Client: The target is bacterial 50S ribosomal protein L7/L12: MGEKSTPATATEDKKFDVILDNYGSNKINVIKEIRSILGLGLKEAKSFVESTPKMIKSSISSIEAEEIKSKFNSLGAGVSIK

The starting minibinder is: MSEEERRSYIELIEQALNESPDIFIDFLEWVAREEPDEELMDRIIRLLRRRGHEELIEPAERLKEIVRRLRQ

Here is the predicted structure of the unmutated complex.
Amino acid sequence: MGEKSTPATATEDKKFDVILDNYGSNKINVIKEIRSILGLGLKEAKSFVESTPKMIKSSISSIEAEEIKSKFNSLGAGVSIK
Amino acid sequence: MSEEERRSYIELIEQALNESPDIFIDFLEWVAREEPDEELMDRIIRLLRRRGHEELIEPAERLKEIVRRLRQ
């Protein structure tokens, strides 16, 4: 029975929500990253970050969710995947 | 731009300045282009002089000139 028939990628369209819990100590870089991900203008991205906790993305893959979390964690921000 | 908004941007500009000259210039350019406000630029240039950041004044003056040209 091949190991191929059980790869997590084949059985799991599990969808995840990624929440920015707080912007941490590096607010500017968090604003910049929110702008990059969401395509917001400066004013909107600043408002987003100041309104934490707030959902960054919903119904995305585990891989994408972990990438987003890793990026924000490297900036000192708190992120939850749910 | 309101006085409250101006103060809020100045706080972020100060954070950028504390991180590095490159982060400061990048963020100042972003603000200048998306929220052009000549008074804000004047206050930032005064801030640079007060804090002794002489090397950043010329780039900031250049961004102020862009702001002046963007005004309608």
């Amino acid at each position: 029975m091949g190991e191929k028939s059980t790869p997590a990628t084949a059985t799991e369209d599990k969808k995840f929500d990624v929440i920015l819990d707080n912007y941490g100590s590096n607010k500017i870089n968090v604003i910049k990253e929110i702008r990059s991900i969401l395509g917001l203008g400066l004013k909107e991205a600043k408002s987003f970050v100041e309104s934490t906790p707030k959902m960054i993305k919903s119904s995305i893959s585990s891989i994408e969710a972990e990438e987003i979390k890793s990026k924000f964690n490297s900036l000192g921000a708190g992120v939850s995947i749910k | 731009m309101s006085e409250e908004e101006r103060r809020s941007y100045i706080e972020l500009i100060e954070q950028a300045l504390n991180e590095s000259p490159d982060i400061f210039i990048d963020f100042l350019e972003w603000v200048a282009r998306e929220e052009p406000d000549e008074e804000l630029m004047d206050r930032i240039i005064r801030l640079l002089r007060r804090r002794g950041h002489e090397e950043l004044i010329e780039p900031a003056e250049r961004l102020k000139e862009i702001v002046r040209r963007l005004r309608q």

Consultant: Every structure and outcome discussed here is computed rather than measured.

Client: The first design makes I23→L in the binder's helix 2, where isoleucine only grazes the target's N29. What happens?

Consultant: The modelled interface improves, and this becomes the baseline. L23 rests against the target's I28, so leucine's shape probably reaches that hydrophobic side chain more easily.

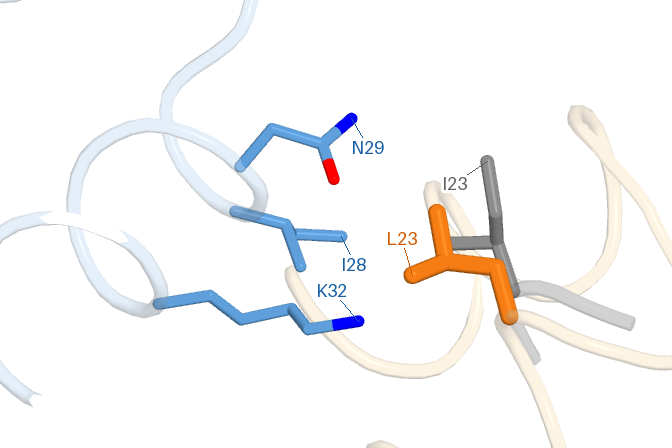
I23→L beside target I28, N29 and K32, with the old side chain gray, the new one orange and target residues blue. These views use one predicted model apiece and draw its polar contacts as dashes; a bond that most other predictions lack is treated as absent in the text.

Client: What about L12→V with E35→I? L12, in helix 1, touches the target's K27, I28 and K46, and E35, in a loop, touches its K43.

Consultant: This is a far poorer predicted binder, with no reliable placement on the target. Valine's shorter reach or the lost negative charge could be responsible.

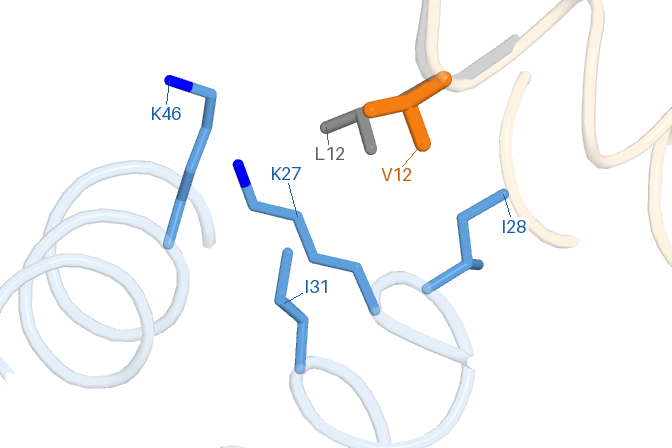
L12→V, overlaid on the earlier pose, near target K27, I28, I31 and K46.

Client: And Q15→M, where the helix 1 glutamine just brushes the target's I28?

Consultant: It is expected to hurt badly, and no clear binding arrangement emerges. Glutamine's faint contact doesn't explain so large an effect.

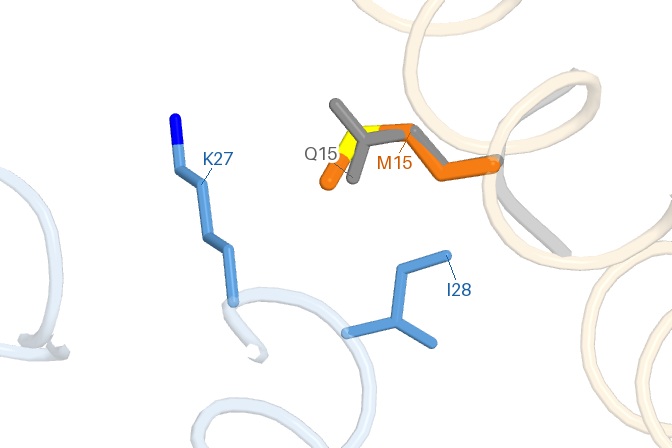
Q15→M, overlaid on the earlier pose, beside target K27 and I28.

Client: Next is A16→E with F27→L. A16 hardly reaches the target's I28, while F27, in helix 2, lies against its I28 and L42.

Consultant: Predicted binding is much weaker, and the binder's position is uncertain. A charge beside I28 or less coverage of the hydrophobic surface may be to blame.

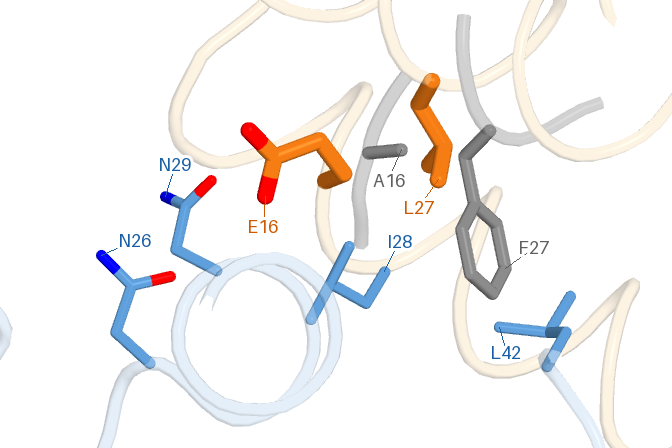
A16→E and F27→L with target N26, I28, N29 and L42.

Client: E34, in helix 2, touches the target's L42 and hydrogen-bonds to its backbone. What does E34→Q do?

Consultant: The modelled interface deteriorates sharply, leaving no dependable pose. Glutamine keeps the size but drops the charge, which suggests that this spot near the target's R35 needs a carboxylate.

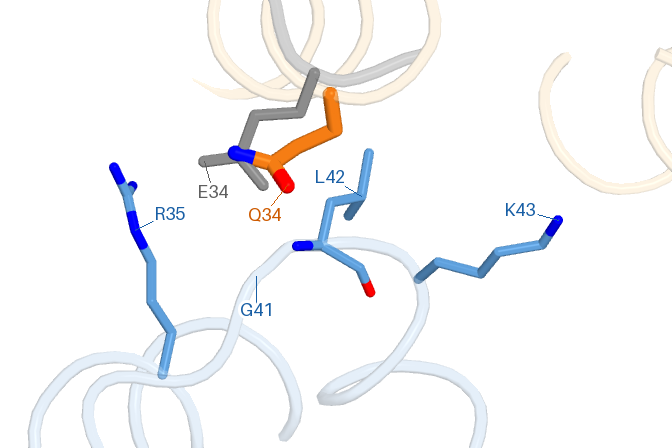
E34→Q, overlaid on the earlier pose, near target R35, G41, L42 and K43.

Client: How about D26→E with V31→I, both in helix 2? D26 forms a salt bridge with the target's K32, and V31 touches its L42.

Consultant: This is expected to be a stronger binder, and both changes carry forward. E26 keeps the bridge and also lies along K32, perhaps thanks to its extra length, while the new isoleucine still meets L42. The binder's Q15 now presses on the target's I28 and hydrogen-bonds to the backbone of S25 and I28, though W30 loses contact with the target's I31, and E34 its packing against L42. Neither change can take sole credit.

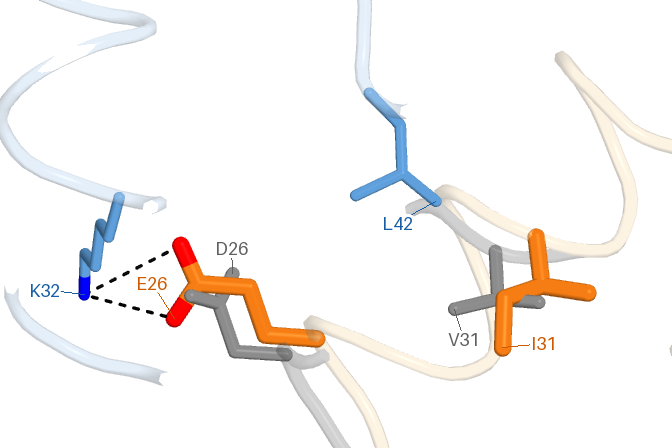
D26→E and V31→I with target K32 and L42.

Client: Now Y9→W, L12→D and W30→M. On the target, Y9 touches L42 and K46; L12 touches K27, I31 and K46; and W30 touches K32, R35 and L42.

Consultant: Together they give a better predicted binder and a new baseline. W9 keeps tyrosine's partners and adds the target's K43, while M30 keeps tryptophan's. D12 touches the target's K27 and I28 and forms salt bridges with K27 and K46. These gains plausibly outweigh D12's closeness to the target's negative E50 and the loss of hydrogen bonds from the binder's Q15 and E19, but the individual contributions aren't separated here.

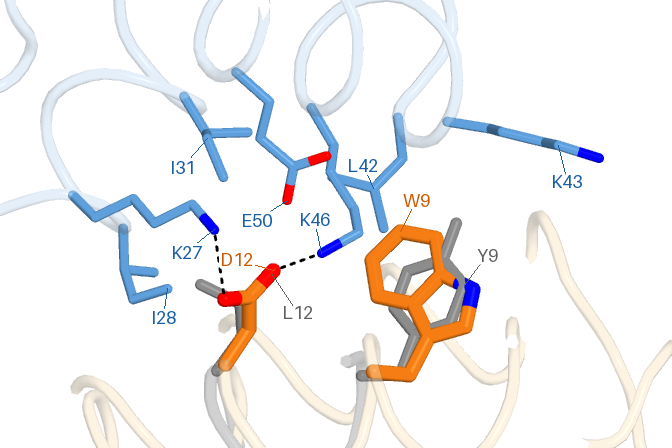
L12→D and Y9→W among target K27, I28, L42, K43, K46 and E50.

Client: What of Q15→I with L23→P? Q15 now only skims the target's K27 and I28, and L23 rests on its I28.

Consultant: The pair is expected to hurt greatly. I15 settles against K27 and I28, while P23 gives up the I28 contact and makes a backbone hydrogen bond to the target's K32. Lost packing or proline's strain on helix 2 may be the cost.

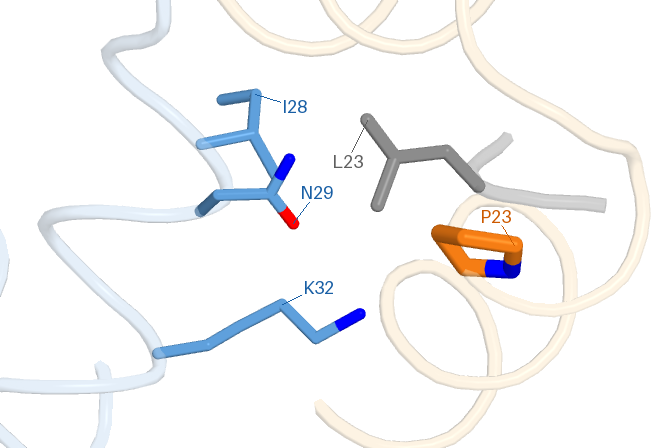
L23→P beside target I28, N29 and K32.

Client: And F27→L, M30→L and I31→T? All three old residues touch the target's L42, with F27 also on its I28 and M30 on its K32 and R35.

Consultant: That makes a poorer predicted binder. L27 keeps both partners, but L30 retains only L42, which T31 scarcely reaches. Helix 2 probably covers the target less well with these shorter or more polar side chains.

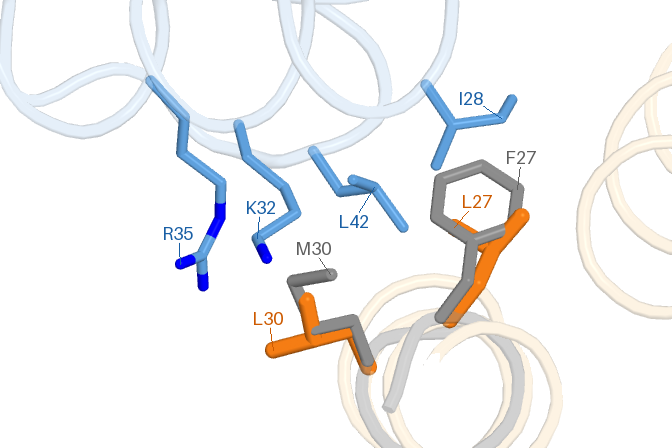
M30→L and F27→L with target I28, K32, R35 and L42.

Client: What does D12→L do alone? The aspartate bridges the target's K27 and K46, touches I28 and sits near E50.

Consultant: The modelled interface deteriorates severely. Leucine fits against the target's K27, I31 and K46 but cannot form salt bridges. With position 12 isolated, pairing with the lysines appears to be worth more than hydrophobic contact in this baseline, even with E50 nearby.

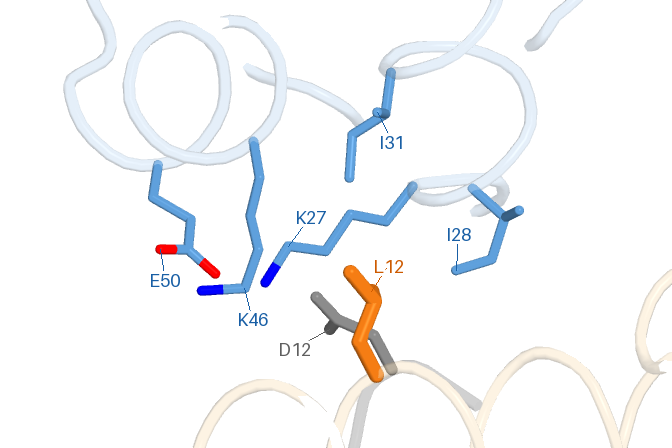
D12→L among target K27, I28, I31, K46 and E50.

Client: Take E5→D, L23→R and E35→P. E5, in helix 1, forms a salt bridge with the target's K43, E35 touches that lysine, and L23 meets the target's I28.

Consultant: Binding is expected to be far weaker, with no trustworthy pose. Shortening one acid and removing another may loosen the hold on K43, and arginine may suit I28 poorly.

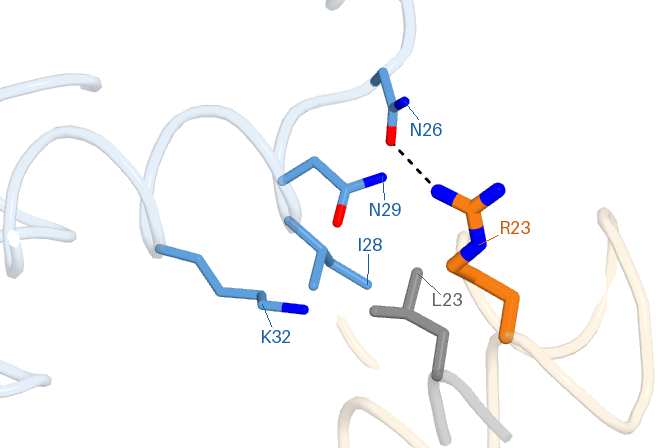
L23→R near target N26, I28, N29 and K32.

Client: How do E19→N, E26→Q and E35→K fare? On the target, E19 grazes N26, E26 bridges K32, and E35 touches K43.

Consultant: They make a much poorer predicted binder. N19 touches the target's I28 and hydrogen-bonds to N29 and K32, but Q26 loses the bridge, M30 leaves K32, and K35 finds no lasting partner. Removing acids likely weakens the attraction to this lysine-rich surface.

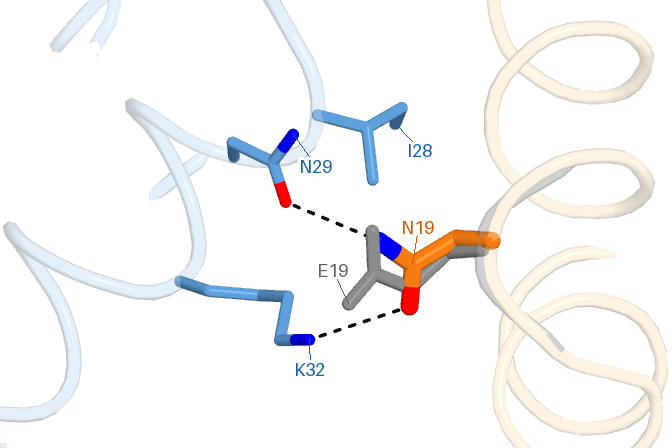
E19→N near target I28, N29 and K32, with the old binder overlaid on the new pose.

Client: And E5→Y, L23→N and F27→Y? E5 pairs with the target's K43, L23 touches its I28, and F27 spans its I28 and L42.

Consultant: Here the modelled interface deteriorates greatly. Y5 hardly meets K43, N23 trades I28 for hydrogen bonds to the target's N29 and K32, and Y27 adds the target's I31. These and other new contacts from helix 1 apparently cannot replace the lost salt bridge and leucine packing.

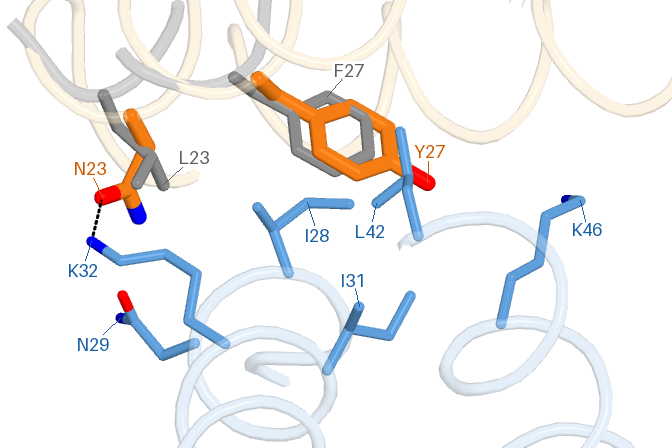
F27→Y and L23→N with target I28, N29, I31, K32, L42 and K46.

Client: What about E5→K, D12→E and Q15→R? E5 bridges the target's K43, D12 bridges its K27 and K46, and Q15 brushes its K27 and I28.

Consultant: A much weaker binder is expected, and its placement is unresolved. The added positive charges probably repel the target's lysines, though the longer acid could also contribute.

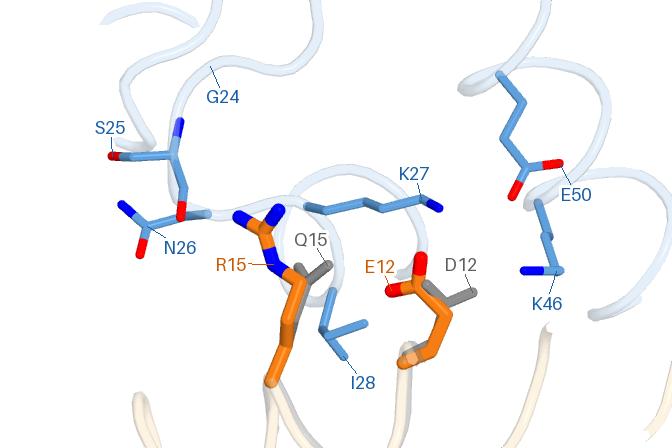
D12→E and Q15→R, overlaid on the earlier pose, near target K27, I28, K46 and E50.

Client: And E35→K by itself, replacing the loop glutamate that touches the target's K43?

Consultant: That alone is expected to hurt a great deal. K35 barely reaches K43, and packing is lost between the binder's E26 and M30 and the target's K32, and between the binder's I31 and the target's L42. Repulsion at the loop may shift the neighboring helix.

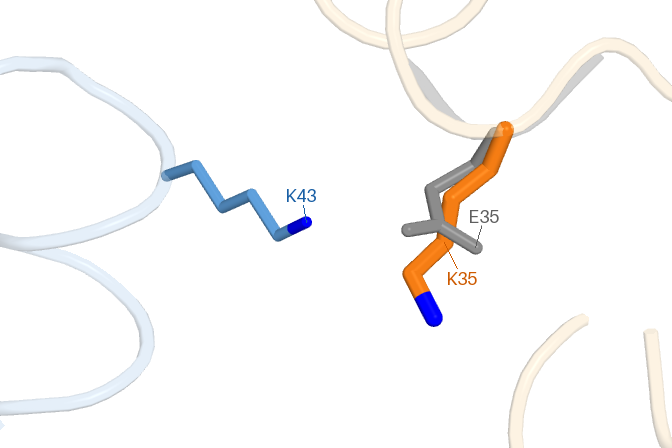
E35→K beside target K43, with the old binder overlaid on the new pose.

Client: Consider D12→E, F27→K and E34→R. On the target, D12 bridges K27 and K46, F27 covers I28 and L42, and E34 bridges R35 and bonds to L42's backbone.

Consultant: The result is a far poorer predicted binder without a convincing pose. Plausibly, lysine puts a charge on the hydrophobic patch and arginine repels R35.

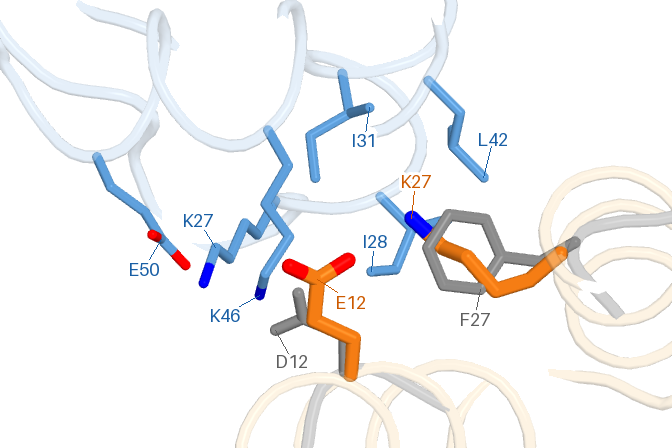
D12→E and F27→K, overlaid on the earlier pose, near target K27, I28, L42 and K46.

Client: What about Q15→M with I31→V? Q15 skims the target's K27 and I28, and the binder's I31 touches the target's L42.

Consultant: The modelled interface improves, making this the baseline. M15 lies against K27 and I28, and V31 keeps the L42 contact. Methionine's added packing may help, yet Q15→M alone is expected to hurt badly in the earlier baseline. Its value therefore seems to depend on its surroundings, perhaps D12, and its effect isn't separated from valine's.

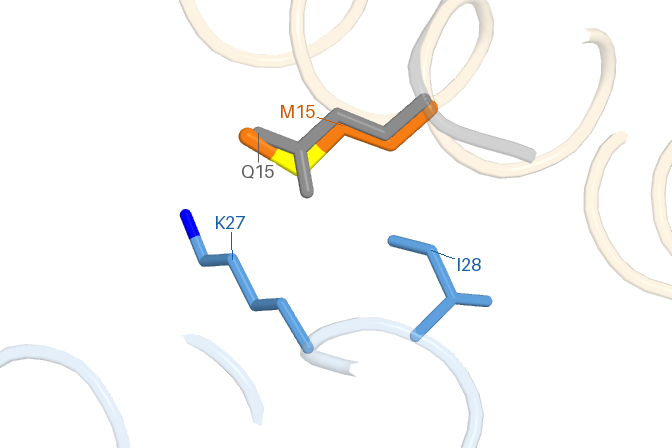
Q15→M beside target K27 and I28.

Client: And E19→Q, where the helix 1 glutamate grazes the target's N26?

Consultant: Predicted binding is essentially unchanged, so the baseline stays. Q19 hydrogen-bonds to N26, but such a bond may gain little over bonding to water.

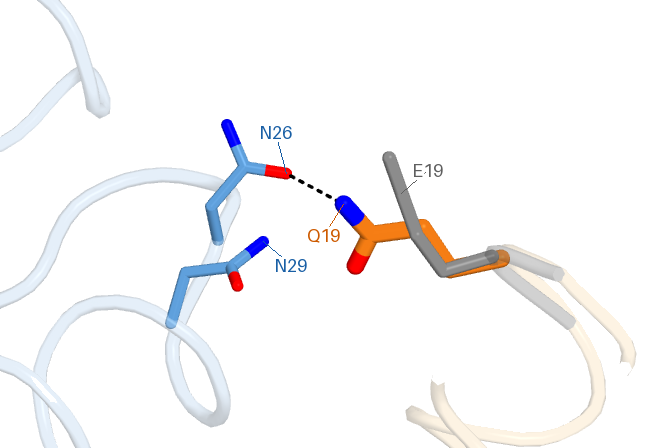
E19→Q beside target N26 and N29.

Client: Which design is best overall?

Consultant: The one carrying Y9→W, L12→D, Q15→M, I23→L, D26→E and W30→M. It is a far better predicted binder than the start, with a confidently modelled interface: MSEEERRSWIEDIEMALNESPDLFIEFLEMVAREEPDEELMDRIIRLLRRRGHEELIEPAERLKEIVRRLRQ

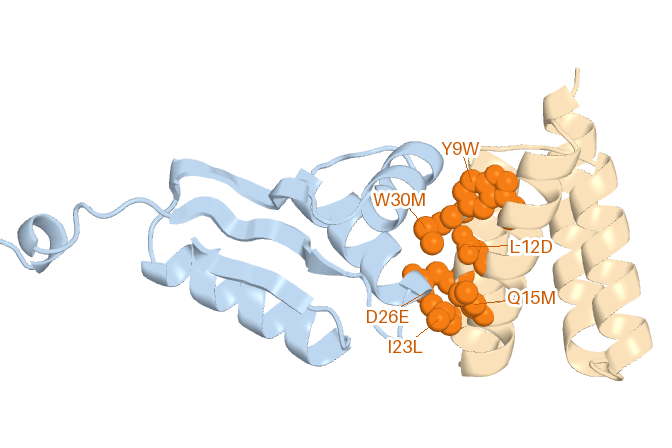
The whole final complex, with the target pale blue, the binder pale orange and side chains that differ from the start as orange spheres.

Client: So what does this target want from a binder?

Consultant: The predictions favor hydrophobic side chains over the target's I28 and L42, surrounded by acids that meet its positive charges. The binder's M15, A16 and L23 cover I28; W9, M30 and V31 cover L42; and F27 spans both. Valine and isoleucine each appear in improved designs at position 31, while methionine at 15 depends on context.

Among the acids, E5 and E35 meet the target's K43, D12 its K27 and K46, E26 its K32, and E34 its R35 and the backbone of L42. Single changes give the clearest support to D12, L23, E34 and E35, while the other preferences rest on combined changes. Position 19 accepts glutamate or glutamine.

The predictions disfavor neutralizing or reversing the acids that face those positive charges and, less certainly, putting polar residues or proline over the hydrophobic patch. Extra hydrogen bonds do not appear to make up for lost salt bridges or packing.